A minibinder against a rhodanese-like protein, mutation by mutation

Let's begin with a phenylalanine. It sits on a helix of our target, a rhodanese-like domain-containing protein from Paenibacillus, and our 65-residue starting binder gathers hydrophobic side chains around its ring. Every structure and outcome here is predicted by computation, not measured, and real binding may differ.

Here is the target: MFIWMIILAAIFLSQLRNQWPVKGLQYISAIELRKMKNSTTLKIIDVRDASDFYEDHCTDAINIYVGRLPFVWSNHIRDGDTIVLLGTDHRSINKSARILNKKAGIKSIYAAFYQNINDPKINKRIICS

And here is the starting binder: EDYSDYEIIGEKNGIQIIFYESDFSDYYIIFDENGKKYIDPNPDNPPTKDDPVYKLFVKAGLIDD

The two are predicted to dock like this:
């Protein structure tokens, strides 16, 4: 009987972890990202799966699916890099940022949505061109 | 909100490694060359050399030995 309360609490805490803000991660608008691209060298990492990336992506983005990120990040990210994570939702972006937060040498991590849910092409149009 | 998805992230030498994510948990599912199933519940870091699944990740090409 009471073990169900413990199980429910564990499920609730797991849900909170997925929603919890990542320390050091700043979500920025598509317009802010565009301005940063004009004034700063950025490493733009698209964390969507490869089929979504193949279908449509920014030409200057590198695709690293979130499930591969723990294994391959060091091939793409150098000390002092400023990272922008592109994704479609908070879940994959926050997860990617948590993975990278544990890695030494990364200066700054920002996040932007690749697609706006209300108009999927608006963010792409601003960020990618 | 009942989100779940999986993707194959490594498939080499008869080994298959799948990343599973859901609203409740993320983990890796590993099938060895004989079809035996393993679970790695720590999706944020590669397995250490002491982990039984480490050699499977090496065989799948995800970890350099």
């Amino acid at each position: 009987m009471f073990i169900w309360m413990i199980i429910l609490a564990a499920i609730f805490l797991s849900q909170l972890r997925n929603q919890w803000p990542v320390k050091g991660l700043q979500y920025i608008s598509a317009i802010e990202l565009r301005k940063m691209k004009n004034s700063t060298t950025l490493k733009i990492i698209d964390v969507r799966d490869a089929s979504d990336f193949y279908e449509d992506h920014c030409t200057d983005a590198i695709n690293i699916y979130v499930g591969r990120l723990p294994f391959v990040w060091s091939n793409h990210i150098r000390d002092g890099d400023t990272i922008v994570l592109l994704g479609t939702d908070h879940r994959s972006i926050n997860k990617s940022a948590r993975i990278l937060n544990k890695k030494a040498g990364i200066k700054s991590i920002y996040a932007a949505f690749y697609q706006n849910i209300n108009d999927p092409k608006i963010n792409k149009r601003i960020i990618c061109s | 909100e009942d989100y779940s998805d999986y993707e194959i992230i490594g498939e080499k030498n008869g080994i298959q490694i799948i990343f599973y994510e859901s609203d409740f948990s993320d983990y890796y599912i590993i099938f060895d060359e004989n079809g035996k199933k393993y679970i790695d519940p720590n999706p944020d870091n590669p397995p250490t050399k002491d982990d039984p699944v480490y050699k499977l990740f090496v065989k799948a090409g995800l970890i350099d030995d």

That ring is the target's Phe71, met by the binder's Tyr28, Pro46, Phe57, Leu62 and Ile63. Nearby, binder strands lie against the target's Tyr65, Gly67 and Arg68, while binder loops face a basic helix running through Arg91, Lys95 and Lys102. We mutate only the binder, always starting from the best design so far, the incumbent.

Trial 1 changes two loop residues, Pro43 to Thr and Asn45 to Asp. Bearing these substitutions, the binder is predicted to bind more strongly. Pro43 only grazed the target's Pro70, and Asn45 its Lys103. Now Thr43 hydrogen-bonds to the target's Lys95, and Asp45 forms salt bridges with Lys102 and Lys103. The target's Arg91 also trades the binder's Tyr3 and Asp23 for Asp26. Oxygen-bearing side chains plausibly suit these lysines, though we can't divide the credit. Both mutations enter the incumbent.

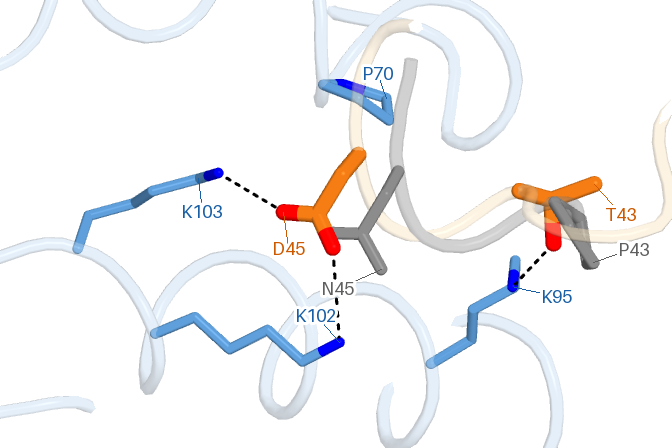
Pro43 to Thr and Asn45 to Asp near Pro70, Lys95, Lys102 and Lys103, with old side chains gray, new ones orange and target residues blue. Throughout, dashed lines are the polar contacts of just the one model drawn; a bond that most other predictions lack is treated as absent in the text.

Trial 2 takes Ile9 to Val and Asp45 to Gln. Following these mutations, predicted binding is far weaker, and no reliable pose emerges. Ile9, on the first strand, lay against the target's Tyr65, Gly67 and Arg68. Valine is a carbon smaller, and glutamine lacks the charge that paired with the target's lysines. Either loss could matter.

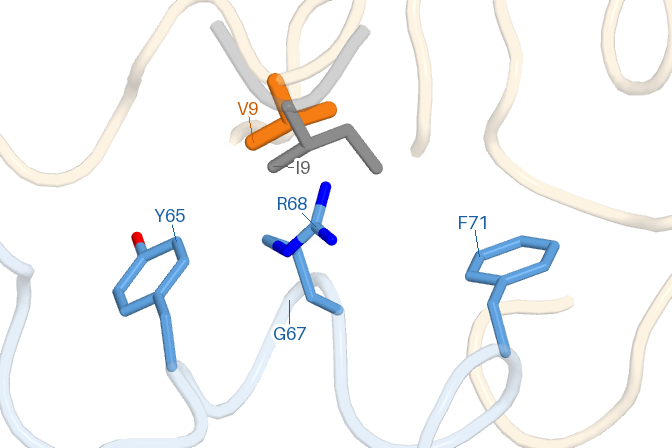
Ile9 to Val, overlaid on the incumbent's pose, by the target's Tyr65, Gly67 and Arg68.

In trial 3, Asp44 to Ala and Pro46 to Tyr, the binder is likely much looser than the incumbent and finds no convincing placement. Asp44 paired with the target's Lys95 and Lys102, which alanine cannot do. Pro46 nestled against the target's Pro70 and Phe71, where tyrosine may be too bulky.

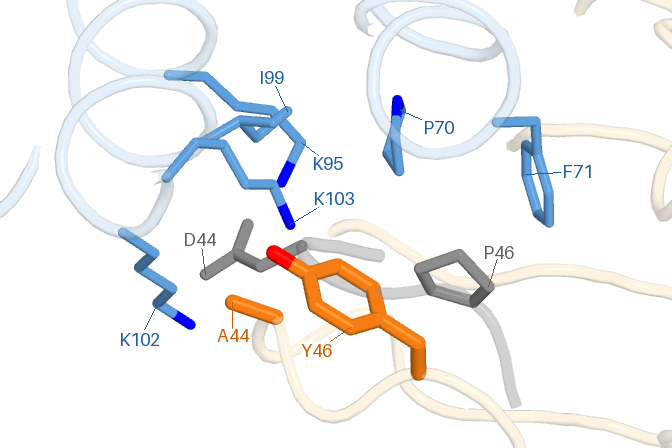
Asp44 to Ala and Pro46 to Tyr, overlaid near the target's Pro70, Phe71, Lys95 and Lys102.

Trial 4 builds Phe19 to Ile and Ile63 to Phe into the incumbent. This is by far the weaker predicted binder, with no dependable pose. Phe19, on the second strand, covered the target's Tyr65, Gly67 and Lys95, and loop residue Ile63 touched Phe71. Both stay hydrophobic, so shape is the likelier problem.

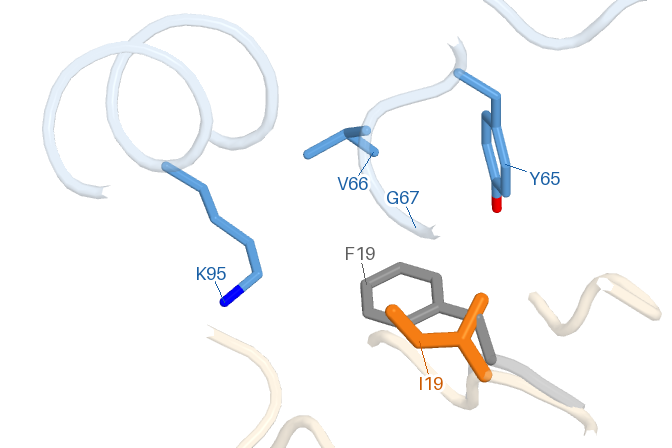
Phe19 to Ile, overlaid beside the target's Tyr65, Val66, Gly67 and Lys95.

Trial 5 brings Glu7 to Lys and Thr43 to Tyr. With these, the binder's computed strength is about unchanged. Glu7, on the first strand, sat uncomfortably near the target's like-charged Asp49. Lysine removes that repulsion and rests against Asp49 and Tyr65, but makes no salt bridge. Tyr43 exchanges a hydrogen bond for packing on the target's Lys95 and Ile99. Gains and losses may cancel, and we keep the incumbent.

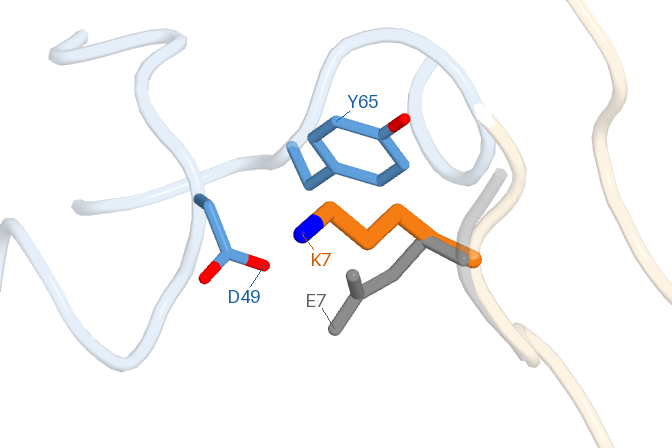
Glu7 to Lys beside the target's Asp49 and Tyr65.

Trial 6 is Ile9 to Thr with Phe57 to Pro. After these changes, binding is expected to be much weaker, and the pose is unresolved. Threonine puts a hydroxyl into the packing around the target's Tyr65. Proline removes a ring from the target's Phe71 and could also disrupt the binder's helix.

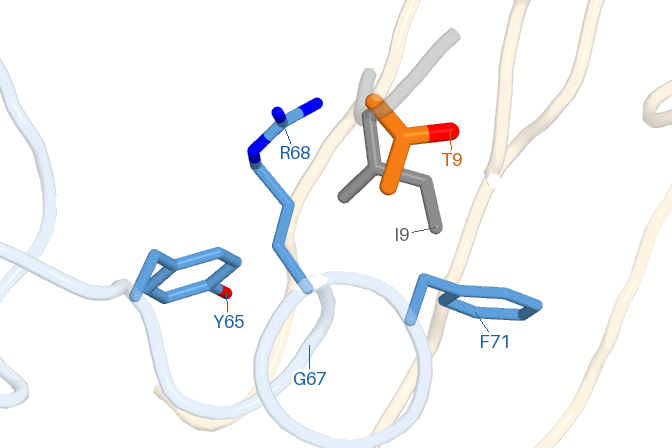
Ile9 to Thr, overlaid near the target's Tyr65, Gly67 and Arg68.

Trial 7, Lys59 to Leu alone, is likely to bind far more loosely than the incumbent, with no trustworthy pose. Yet this helix lysine had no consistent contact with the target, so the contacts offer no explanation.

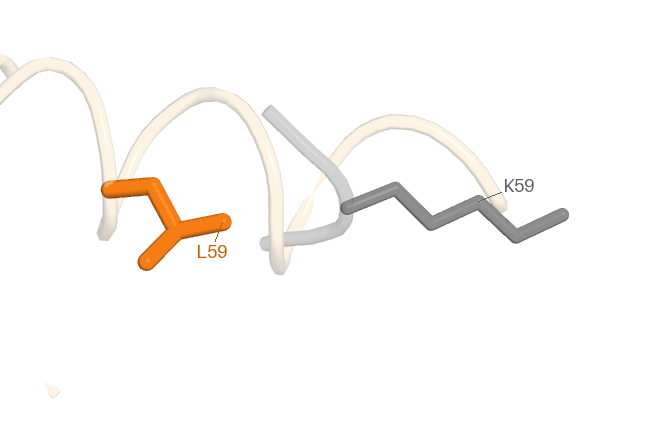
Lys59 to Leu, overlaid on the incumbent's pose, with no target residue close enough to draw.

Trial 8 gives the incumbent Asp23 to Phe and Asp45 to Tyr. The variant is the weaker binder in the prediction. Loop residue Asp23 hardly reached the target, whereas phenylalanine leans on the target's Ile11. Tyr45 meets the target's Phe71 and makes a backbone hydrogen bond with Lys103, but the aspartate's salt bridges are gone, as is Phe24's backbone bond to the target's Ser14. The added packing apparently doesn't repay those losses.

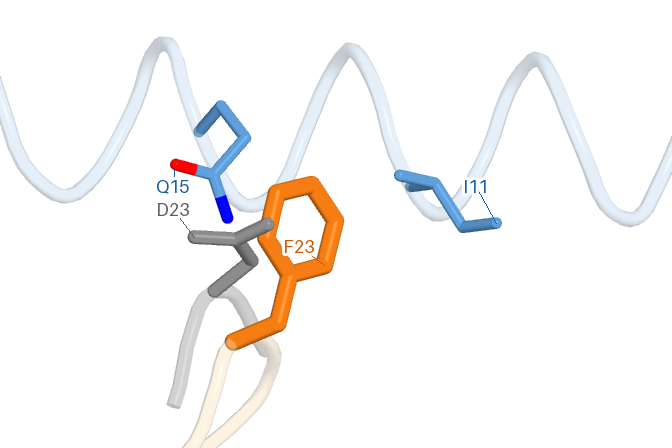
Asp23 to Phe near the target's Ile11 and Gln15.

Trial 9 changes Phe24 to Lys and Pro46 to Glu. Carrying both, the binder is predicted to bind far less strongly and has no settled pose. Phe24 reached from its loop to the target's Ile11, and Pro46 to Pro70 and Phe71. Each mutation puts a charge against a nonpolar surface, which is probably costly.

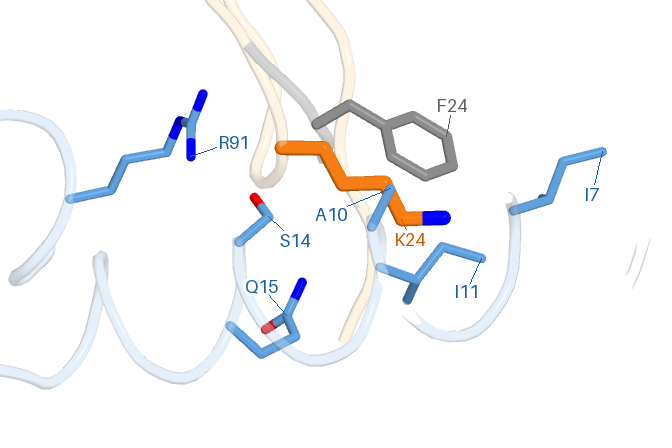
Phe24 to Lys, overlaid near the target's Ile7, Ala10, Ile11 and Ser14.

Trial 10 makes Ile9 to Tyr and Thr43 to Tyr. Following this pair, modelled binding is much weaker, with no credible pose. Tyr43 gives up threonine's bond to the target's Lys95, but it was tolerated in trial 5, so suspicion falls on position 9. Smaller, more polar and larger replacements have all fared badly there, always alongside another mutation. Isoleucine may fit this stretch of the target unusually closely.

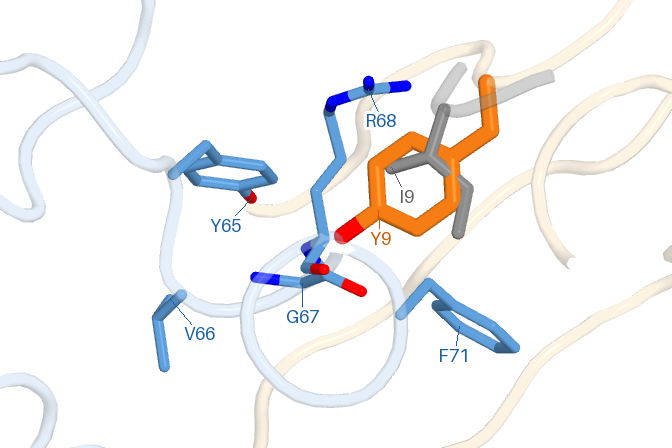
Ile9 to Tyr, overlaid against the target's Tyr65, Val66, Gly67 and Arg68.

In trial 11, Phe24 to Ser and Leu62 to Ile, the binder is likely on par with the incumbent. Serine leaves the target's Ile11 and Ser14 and merely brushes Arg91, which loses its salt bridge to the binder's Asp26. Loop residue Ile62 touches the target's Phe71 as leucine did. The ring at 24 therefore looks dispensable, at least in this pairing. Neither mutation is kept.

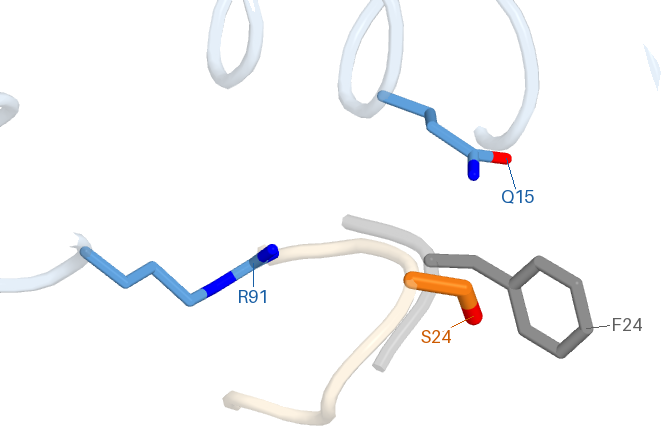
Phe24 to Ser near the target's Gln15 and Arg91, with the old binder laid onto the new pose.

Trial 12 adds Phe24 to Thr and Ile63 to Tyr to the incumbent, and the result is a much weaker predicted binder. Thr24, like serine, leaves the target's Ile11 and just skims Arg91. Tyr63 still meets the target's Phe71, but the binder's Pro47 no longer does, and Asp44 gains a salt bridge to the target's Arg98. Since serine was tolerated at 24, I suspect the ring at 63 crowds its neighbors, which would also fit trial 4.

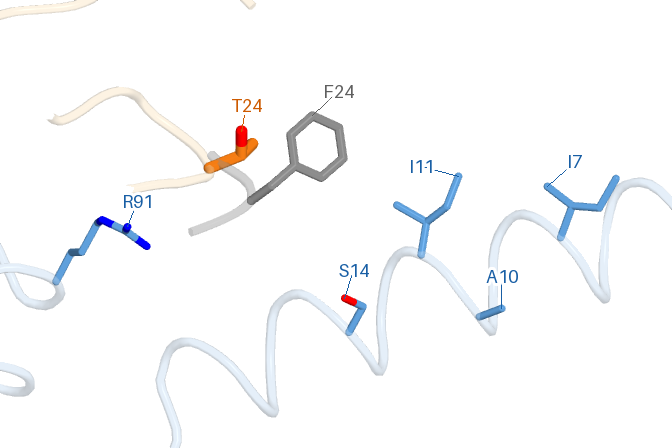
Phe24 to Thr near the target's Ile11, Ser14 and Arg91.

Trial 13 is Asp5 to Lys with Ser25 to Gly. Bearing these substitutions, the binder is expected to bind more strongly. Asp5, on the first strand, had no lasting contact, while lysine lies against the target's Asp49 and forms a salt bridge. Gly25, like the serine before it, scarcely meets the target's Arg91, and Phe24 loses its backbone bond to the target's Ser14. The charge pair is the obvious explanation, although glycine's flexibility may help the loop. Both mutations join the incumbent.

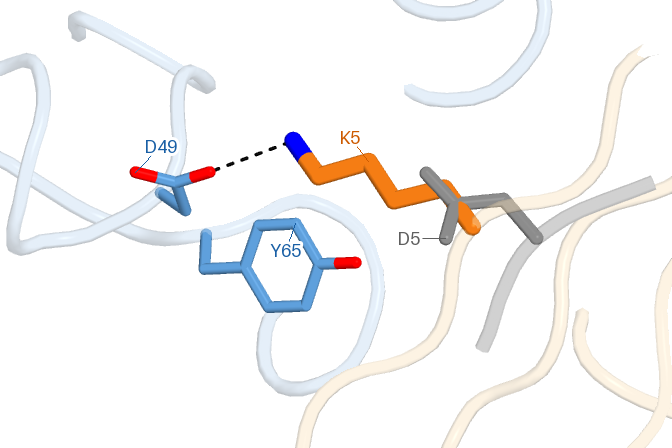
Asp5 to Lys beside the target's Asp49 and Tyr65.

Trial 14 changes only Asp44 to Glu. Following this mutation, predicted binding is stronger. Aspartate paired with the target's Lys95 and Lys102 and touched Ile99. Glutamate keeps all that, adds salt bridges to Arg17 and Arg98, and packs along Arg98. The binder's Asp23 and Phe24 also settle onto the target's Ile11 and Ile7, respectively. The charge is the same, so one extra methylene presumably supplies the reach into this basic cluster. We carry Glu44 forward.

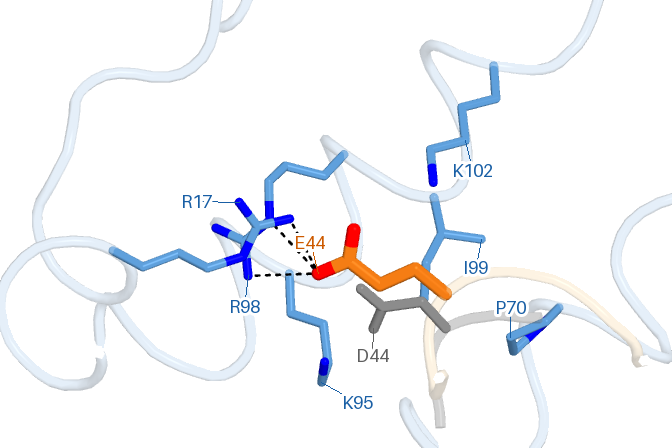
Asp44 to Glu among the target's Arg17, Lys95, Arg98, Ile99 and Lys102.

In trial 15, Glu44 to Arg and Pro47 to Asp, the binder is likely far looser than the incumbent, and its placement is uncertain. Arginine brings positive charge into the cluster that glutamate bridged, while aspartate replaces a loop proline resting on the target's Phe71. Repulsion is a natural suspect, though either change could contribute.

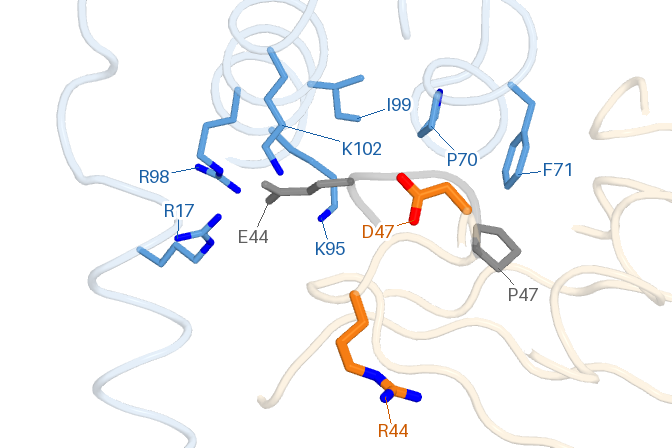
Glu44 to Arg and Pro47 to Asp, overlaid near the target's Arg17, Phe71, Lys95, Arg98 and Lys102.

Trial 16 builds Pro46 to Asn from the incumbent, and the variant is computed to bind neither more strongly nor more weakly. Asparagine gives up the target's Pro70, keeps Phe71 and hydrogen-bonds to Lys103. Next door, Asp45 gains a salt bridge to the target's Lys103, Glu44 loses one to Lys102, and Pro47 slips off Phe71. It looks like an even trade, and proline stays.

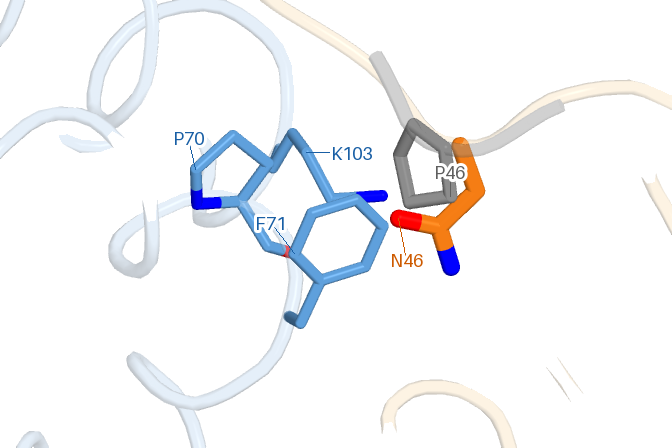
Pro46 to Asn near the target's Pro70, Phe71 and Lys103.

Trial 17 is Phe57 to Tyr. With this substitution, the binder's predicted strength is essentially unchanged. Either ring reaches from the binder's helix to the target's Phe71, and the hydroxyl finds no partner on the target. Elsewhere, the binder's Glu21 gains polar contacts while Asp23, Phe24 and Pro47 lose packing. The incumbent stands.

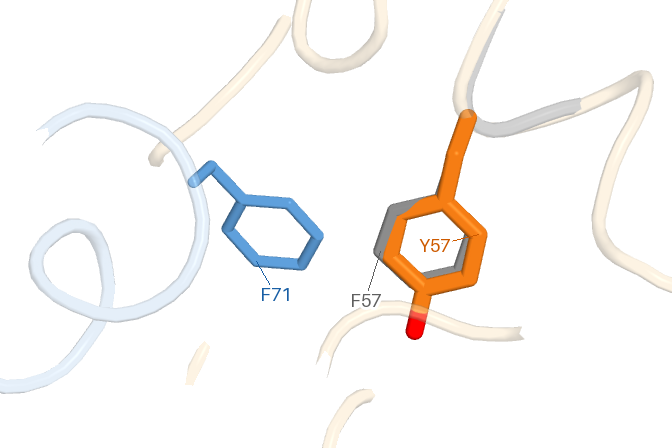
Phe57 to Tyr at the target's Phe71, with the old binder laid onto the new pose.

Trial 18 makes Phe19 to Met. Afterward, the binder is expected to bind about as strongly as before. Methionine still covers the target's Tyr65, Gly67 and Lys95, missing only Val66. Its flexible chain may follow this surface better than the branched isoleucine of trial 4, though that variant carried another mutation. We retain phenylalanine.

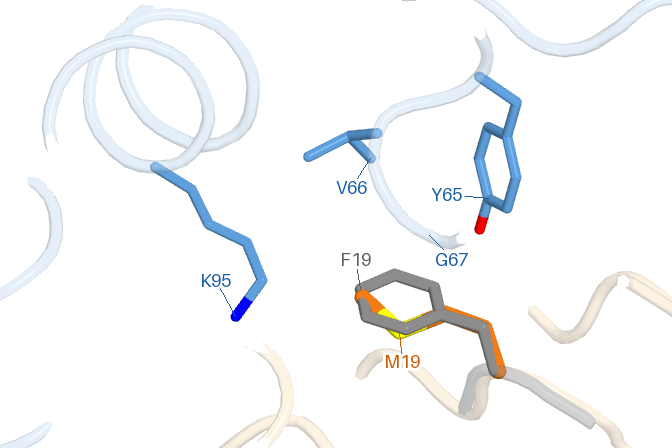
Phe19 to Met against the target's Tyr65, Val66, Gly67 and Lys95.

In trial 19, Asp26 to Phe and Pro46 to Trp, the binder is likely looser than the incumbent. Asp26, on the third strand, formed salt bridges with the target's Arg91 and Lys95, whereas phenylalanine only lies against them. Trp46 keeps contact with the target's Phe71 and hydrogen-bonds to the backbone of Pro70. The binder's Phe19, Asp23 and Phe24 each shed some packing. Lost charge pairing is a plausible cause, but the tryptophan's bulk may contribute.

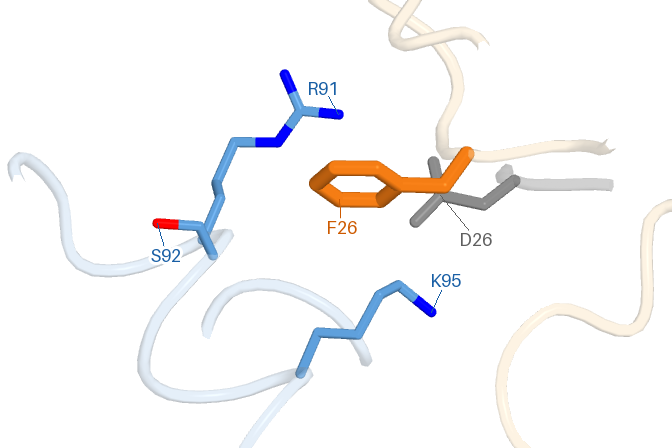
Asp26 to Phe beside the target's Arg91, Ser92 and Lys95.

So the best design is the one from trial 14, carrying Asp5 to Lys, Ser25 to Gly, Pro43 to Thr, Asp44 to Glu and Asn45 to Asp. It is predicted to bind far better than the starting binder, with a confidently modelled interface.

Here is its sequence: EDYSKYEIIGEKNGIQIIFYESDFGDYYIIFDENGKKYIDPNTEDPPTKDDPVYKLFVKAGLIDD

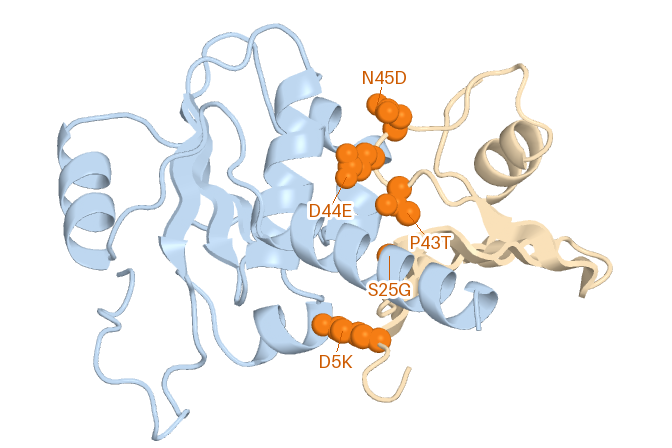
The whole final complex, with the target pale blue, the binder pale orange and the side chains that differ from the start as orange spheres.

What does this target want? The predictions favor acids facing its basic helix: Glu44 above all, the only gain isolated by a single mutation, supported by Asp26 and Asp45, with Thr43 hydrogen-bonding alongside. Opposite the target's Asp49, they favor lysine at binder position 5. Over the target's Tyr65 and Gly67, they favor isoleucine at 9 and phenylalanine or methionine at 19.

Around the target's Phe71, the modelled interface rests on Tyr28, which no trial changes, an aromatic ring at 57, leucine or isoleucine at 62, isoleucine at 63, and prolines at 46 and 47, although asparagine also serves at 46. The predictions argue against removing or reversing the interface acids and against bulky rings at 46 or 63, with the caveat that this evidence comes from paired mutations. They also warn against leucine at 59, even though the lysine there holds no steady contact with the target.